An aspartate sits just after a glycine in a short loop of our target, PRTRC system protein C from Bacteroidota. An antibody Fv was modelled against that loop and its surroundings. Every structure and every verdict on binding here came from computation, with no experiment behind it.

The target sequence: MAFQVKGAKRKFIIVKDNKKENIELKDPHPNMSHQEVINHYSSQYPELTTANIDGPNMEGDVAVYKFTTVLGTKG

The starting antibody: VH: EVQLVESGGGLVQPGGSLRLSCAASGYIFSYYLSHWVRQAPGKGLEWIGGILPIYGVIIFSPKFKGRFTISADTSKNTAYLQMNSLRAEDTAVYYCARFSSEDEDSYWGQGTLVTVSS VL: DIQMTQSPSSLSASVGDRVTITCRASSSDDKIKVHWYQQKPGKAPKLLIYSSSNLASGVPSRFSGSRSGTDFTLTISSLQPEDFATYYCQQLYKGHTFGQGTKVEIK

The prefixes H: and L: mark the antibody's heavy and light chains, each numbered sequentially, and unprefixed residues belong to the target. At the outset, the heavy chain's CDR-H1 lay along Val5 to Ala8, CDR-H2 reached Arg10 and Met58, and CDR-H3 met Gly60 and Asp61, while L:Tyr93 lay against Glu59. Each variant was compared with the parent sequence, the best design up to that point, and its edits were kept only if it did better.

## Variant 1

H:Tyr55 to Arg gave a stronger predicted binder. In CDR-H2, the tyrosine had simply rested on Arg10. Arginine kept that contact and added a hydrogen bond to the Pro30 backbone, while H:Tyr31 gained one to Asn31. These bonds apparently outweighed the cost of pairing two positive charges, and this became the parent sequence.

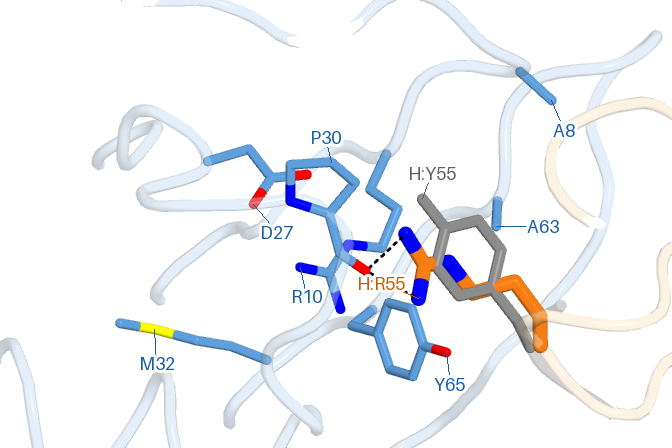
H:Tyr55 to Arg near Arg10, Asp27 and Pro30, with the old side chain gray, the new one orange and target residues blue. Each close-up shows one of several predicted models, with close polar atoms joined by dashes; a bond that most other predictions lack is treated as absent in the text.

## Variant 2

Next came H:Ser101 to Leu, and predicted affinity worsened. This CDR-H3 serine had touched Gly60 and hydrogen-bonded to both the side chain and backbone of Asp61. Leucine, lacking a hydroxyl, kept only the bond made by its own main chain, which probably explains the loss.

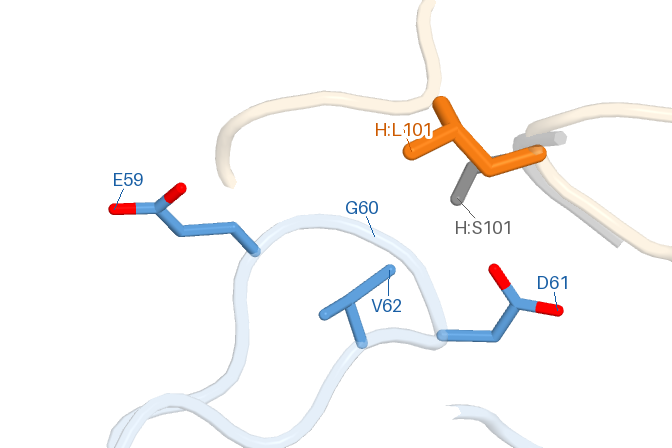
H:Ser101 to Leu beside Gly60 and Asp61.

## Variant 3

Bearing H:Arg55 to Ser and L:Tyr93 to Phe, the antibody was predicted to bind far less strongly. Arginine had bonded to Pro30, and the CDR-L3 tyrosine had lain against Glu59, sharing a backbone bond with Gly60. The variant could not be placed reliably, so its contacts were unknown and neither edit could be singled out.

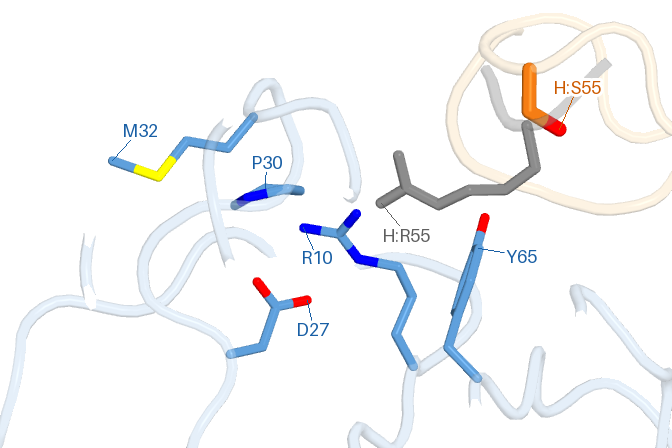
H:Arg55 to Ser near Arg10 and Pro30, with the variant overlaid on the earlier design's pose.

## Variant 4

Against the parent sequence, H:Tyr31 to Arg with H:Ser101 to Leu likely lost on binding by a wide margin. The CDR-H1 tyrosine had contacted Val5, Ala8 and Asn31, and the serine had held Asp61. No trustworthy binding geometry emerged. Leucine alone had cost less, suggesting that arginine added to the damage.

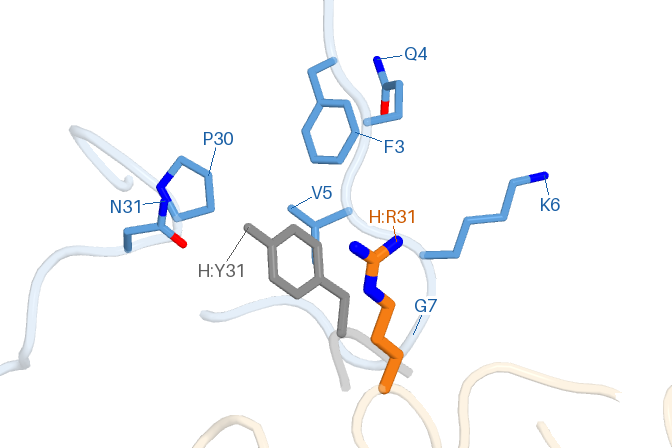
H:Tyr31 to Arg near Val5, Pro30 and Asn31.

## Variant 5

H:Ser100 to Asn sharply reduced predicted binding. This CDR-H3 serine had donated a hydrogen bond to Asp61. Asparagine is also a donor, but its larger amide may not have fitted. With the variant's placement uncertain, that remained a guess.

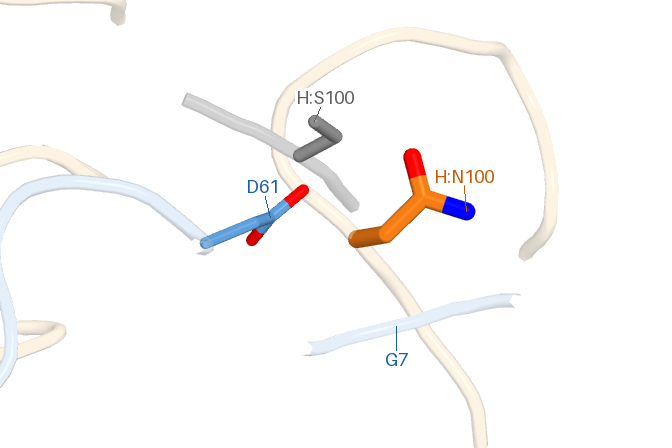
H:Ser100 to Asn beside Gly7 and Asp61.

## Variant 6

Edited from H:Leu33 to His, the antibody was expected to bind much less strongly. In the parent sequence, this CDR-H1 leucine leaned against Asp61. A rigid, polar ring may have suited that space poorly, though there was no dependable model of the complex to check.

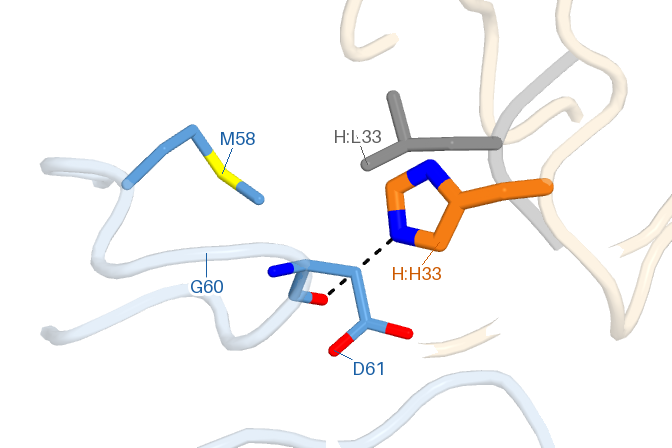
H:Leu33 to His near Met58, Gly60 and Asp61.

## Variant 7

H:Ser100 to Arg made a weaker predicted binder. Arginine might seem a natural partner for Asp61, but it merely pressed against it, giving up serine's hydrogen bond and bringing positive charge near Lys9. Neighbouring H:Ser101 also lost a bond to the Asp61 backbone, suggesting that the bulk disturbed the loop.

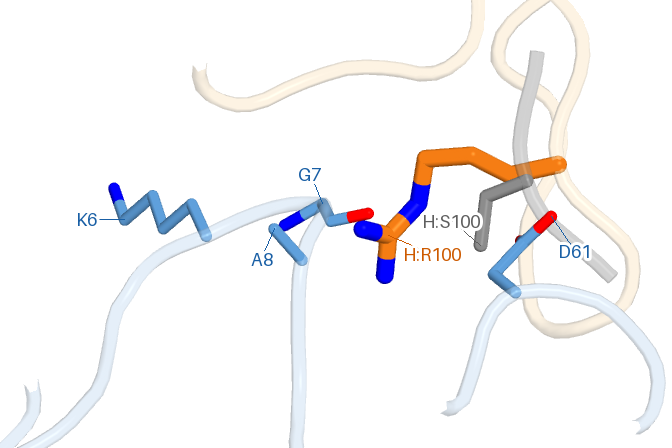
H:Ser100 to Arg among Lys6, Gly7, Ala8 and Asp61.

## Variant 8

Then came H:Arg55 to Glu with H:Glu102 to Lys, and computed affinity fell. Both edits relieved a pairing of like charges. The new glutamate formed a salt bridge with Arg10 and a hydrogen bond to Tyr65, but arginine's bond to Pro30 was gone. In CDR-H3, the lysine only grazed Asp61 and gave up the contact with Val62. Better charge matching was not enough, and the edits' separate effects were unresolved.

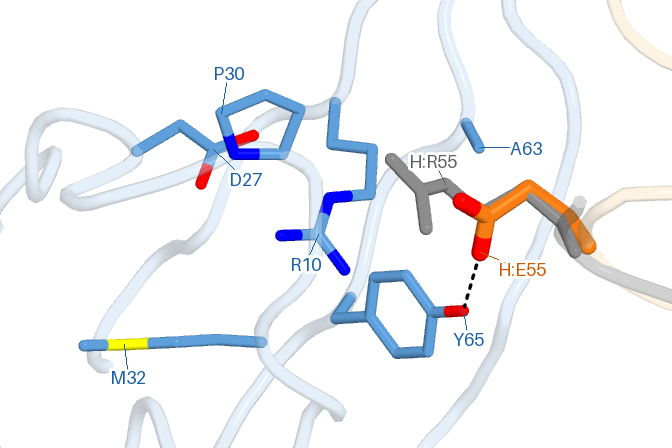
H:Arg55 to Glu near Arg10, Pro30 and Tyr65.

## Variant 9

With H:Leu33 to Met, the antibody was predicted to bind more strongly. Both side chains rested on Asp61, so that contact did not explain the gain. Flexible, unbranched methionine may have let nearby residues settle: H:Tyr31 now touched Gly7 and Ala8, and H:Ile54 replaced H:Leu52 against Ala8. This became the parent sequence.

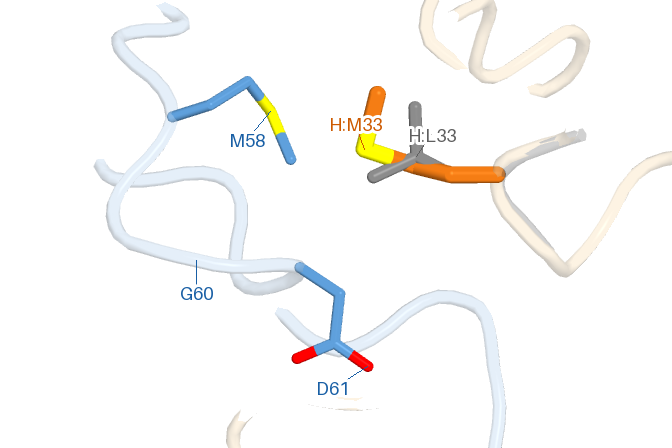
H:Leu33 to Met near Met58, Gly60 and Asp61.

## Variant 10

H:Phe99 to Tyr with L:Tyr93 to Trp likely lost heavily on binding. The CDR-H3 phenylalanine had only brushed Asp61, while the tyrosine lay against Glu59 and bonded to Gly60 through its backbone. Both edits added bulk, but the variant had no convincing position on the target, leaving the cause open.

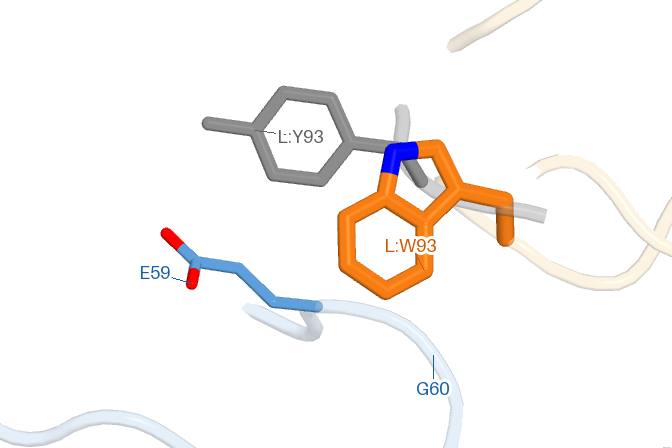
L:Tyr93 to Trp beside Glu59 and Gly60.

## Variant 11

H:Arg55 to Tyr, a reversion, reduced modelled binding. By now arginine was hydrogen-bonding to the backbones of Ala8 and Pro30 and forming a salt bridge with Asp27. Tyrosine lay against Lys9, Arg10 and Pro30 but made none of those bonds, suggesting that surface contact could not replace them.

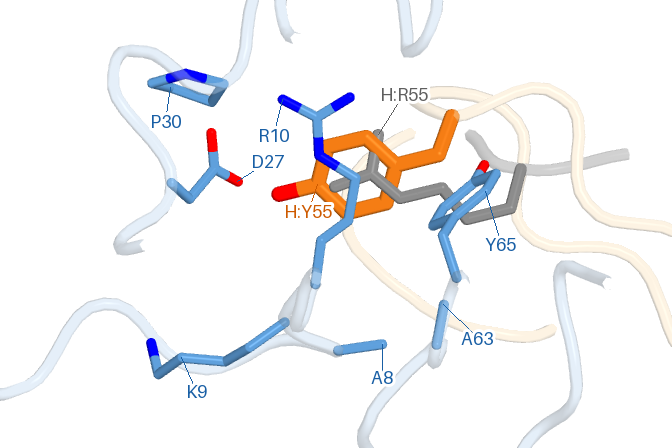
H:Arg55 to Tyr among Ala8, Arg10, Asp27 and Pro30.

## Variant 12

Given H:Tyr32 to Phe and L:His96 to Phe, the antibody was expected to bind more strongly. H:Phe32 in CDR-H1 stayed against Lys6 and Gly7, though without tyrosine's bond to the Gly7 backbone. In CDR-L3, histidine had touched Gly60, and L:Phe96 covered Asp61 too. L:Lys94 also gained a bond to the Met58 backbone. Broader packing may have helped, but neither edit was tested alone. Both entered the parent sequence.

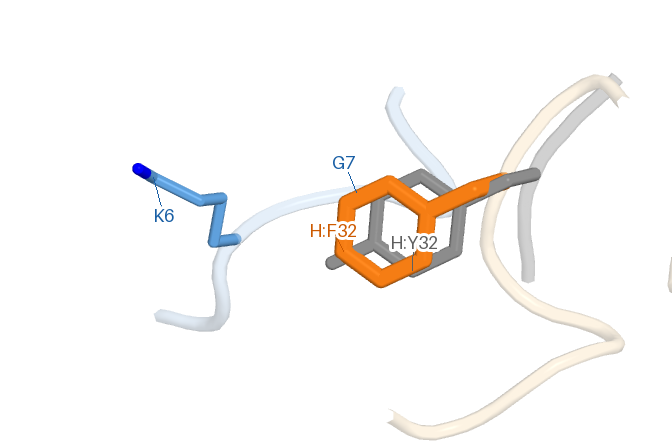
H:Tyr32 to Phe against Lys6 and Gly7.

## Variant 13

On this parent sequence, H:Ser100 to Arg was a far weaker predicted binder. The hydrogen bond to Asp61 vanished, and arginine sat near the positive Lys6. H:Tyr31 also came away from Ala8 and Pro30, consistent with a large side chain shifting the interface.

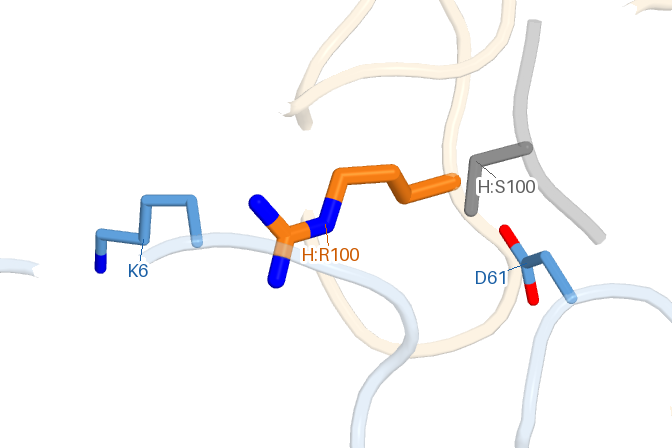
H:Ser100 to Arg near Lys6 and Asp61.

## Variant 14

H:Arg55 to Ser came next, now alone, and predicted affinity dropped steeply. Serine made no lasting contact with the target, presumably being too short to reach Ala8, Asp27 or Pro30 as arginine had. Adjacent H:Ile54 also lost its contacts with Ala8 and Pro30.

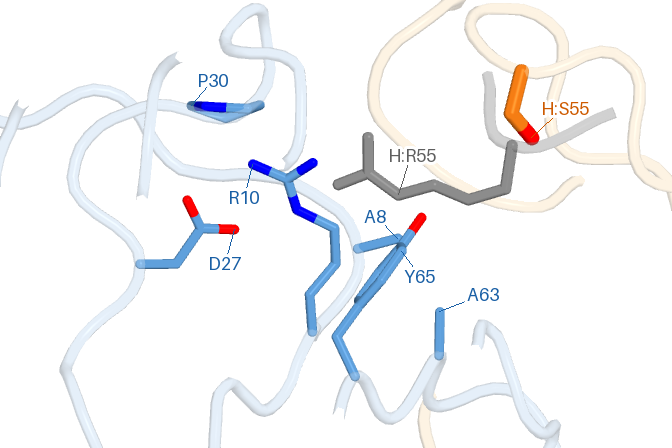
H:Arg55 to Ser near Ala8, Arg10, Asp27 and Pro30.

## Variant 15

Carrying H:Tyr31 to Glu, the antibody was predicted to bind much less strongly. The main-chain bond to Ala8 survived, but tyrosine's packing against Val5, Ala8 and Pro30 did not. A carboxylate was probably a poor substitute for an aromatic ring on this nonpolar patch.

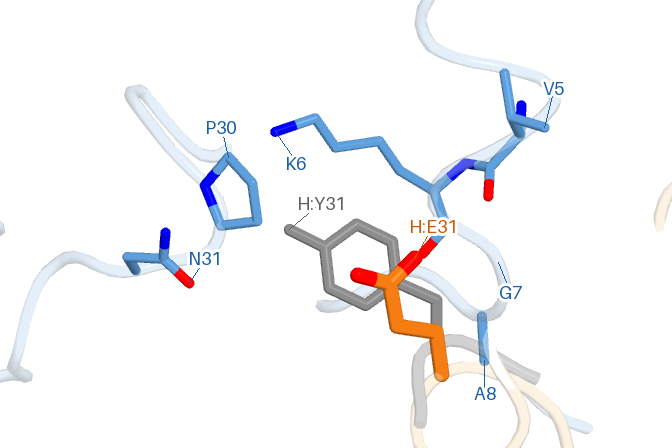
H:Tyr31 to Glu near Val5, Ala8 and Pro30.

## Variant 16

Against the parent sequence, L:Phe96 to Tyr likely lost badly on binding. Tyrosine still touched Gly60 and added a hydrogen bond to its backbone, but no longer covered Asp61. H:Met33 also moved from Asp61 to Met58, so accommodating one hydroxyl may have displaced the surrounding fit.

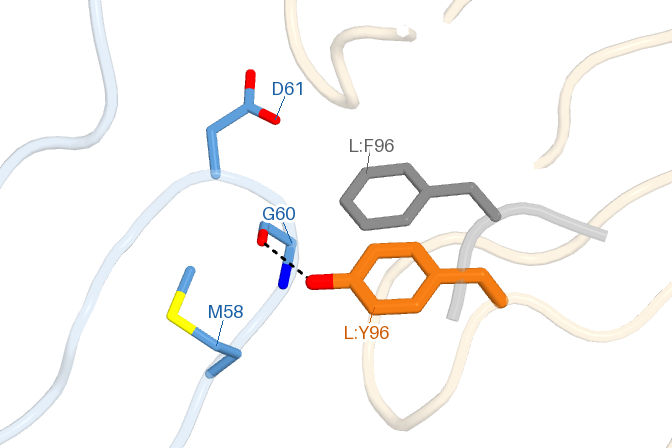
L:Phe96 to Tyr beside Met58, Gly60 and Asp61.

## Variant 17

H:Tyr31 to Met with H:Ser100 to Arg greatly reduced predicted binding. Methionine kept contact with Val5 and Pro30 and the main-chain bond to Ala8. Arginine replaced serine's hydrogen bond with a salt bridge to Asp61 and bonded to the Gly7 backbone, but still lay near Lys6. Elsewhere, H:Ile54 and H:Arg55 lost their hold on Ala8. Arginine alone had already been very costly, so methionine's share was unclear.

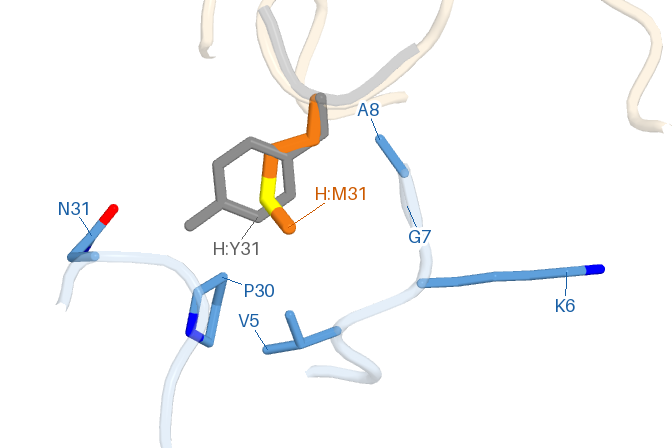
H:Tyr31 to Met near Val5, Gly7, Ala8 and Pro30.

## What the target wants

The best design was variant 12, carrying H:Tyr32 to Phe, H:Leu33 to Met, H:Tyr55 to Arg and L:His96 to Phe. Its predicted binding was far better than the starting antibody's, although its interface was modelled with only moderate confidence.

Its sequence: VH: EVQLVESGGGLVQPGGSLRLSCAASGYIFSYFMSHWVRQAPGKGLEWIGGILPIRGVIIFSPKFKGRFTISADTSKNTAYLQMNSLRAEDTAVYYCARFSSEDEDSYWGQGTLVTVSS VL: DIQMTQSPSSLSASVGDRVTITCRASSSDDKIKVHWYQQKPGKAPKLLIYSSSNLASGVPSRFSGSRSGTDFTLTISSLQPEDFATYYCQQLYKGFTFGQGTKVEIK

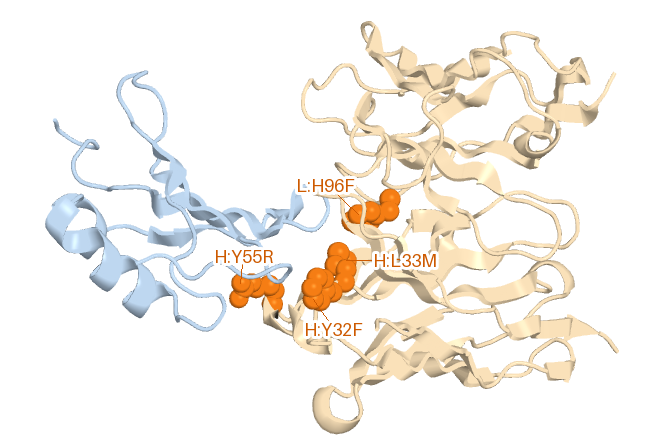
The final complex, with the target pale blue, the antibody pale orange and side chains changed from the start as orange spheres.

Around Gly60 and Asp61, the predictions favored small hydroxyl donors, H:Ser100 and H:Ser101, flanked by nonpolar H:Met33 and L:Phe96. On the other side of the site, they favored the long, positive H:Arg55, which reached Asp27 and the backbones of Ala8 and Pro30 despite nearby Arg10. Aromatic rings suited the stretch from Val5 to Ala8, with H:Tyr31 also covering Pro30 and H:Phe32 lying on Lys6 and Gly7. L:Tyr93 stayed against Glu59, though it was only ever edited in pairs.

The predictions disfavored larger replacements for either serine, histidine in place of the aliphatic residue at H:33, a hydroxyl on L:Phe96, an acid at H:31 and a short side chain at H:55. They also gave little reason to chase a single salt bridge or hydrogen bond at the expense of the contacts around it.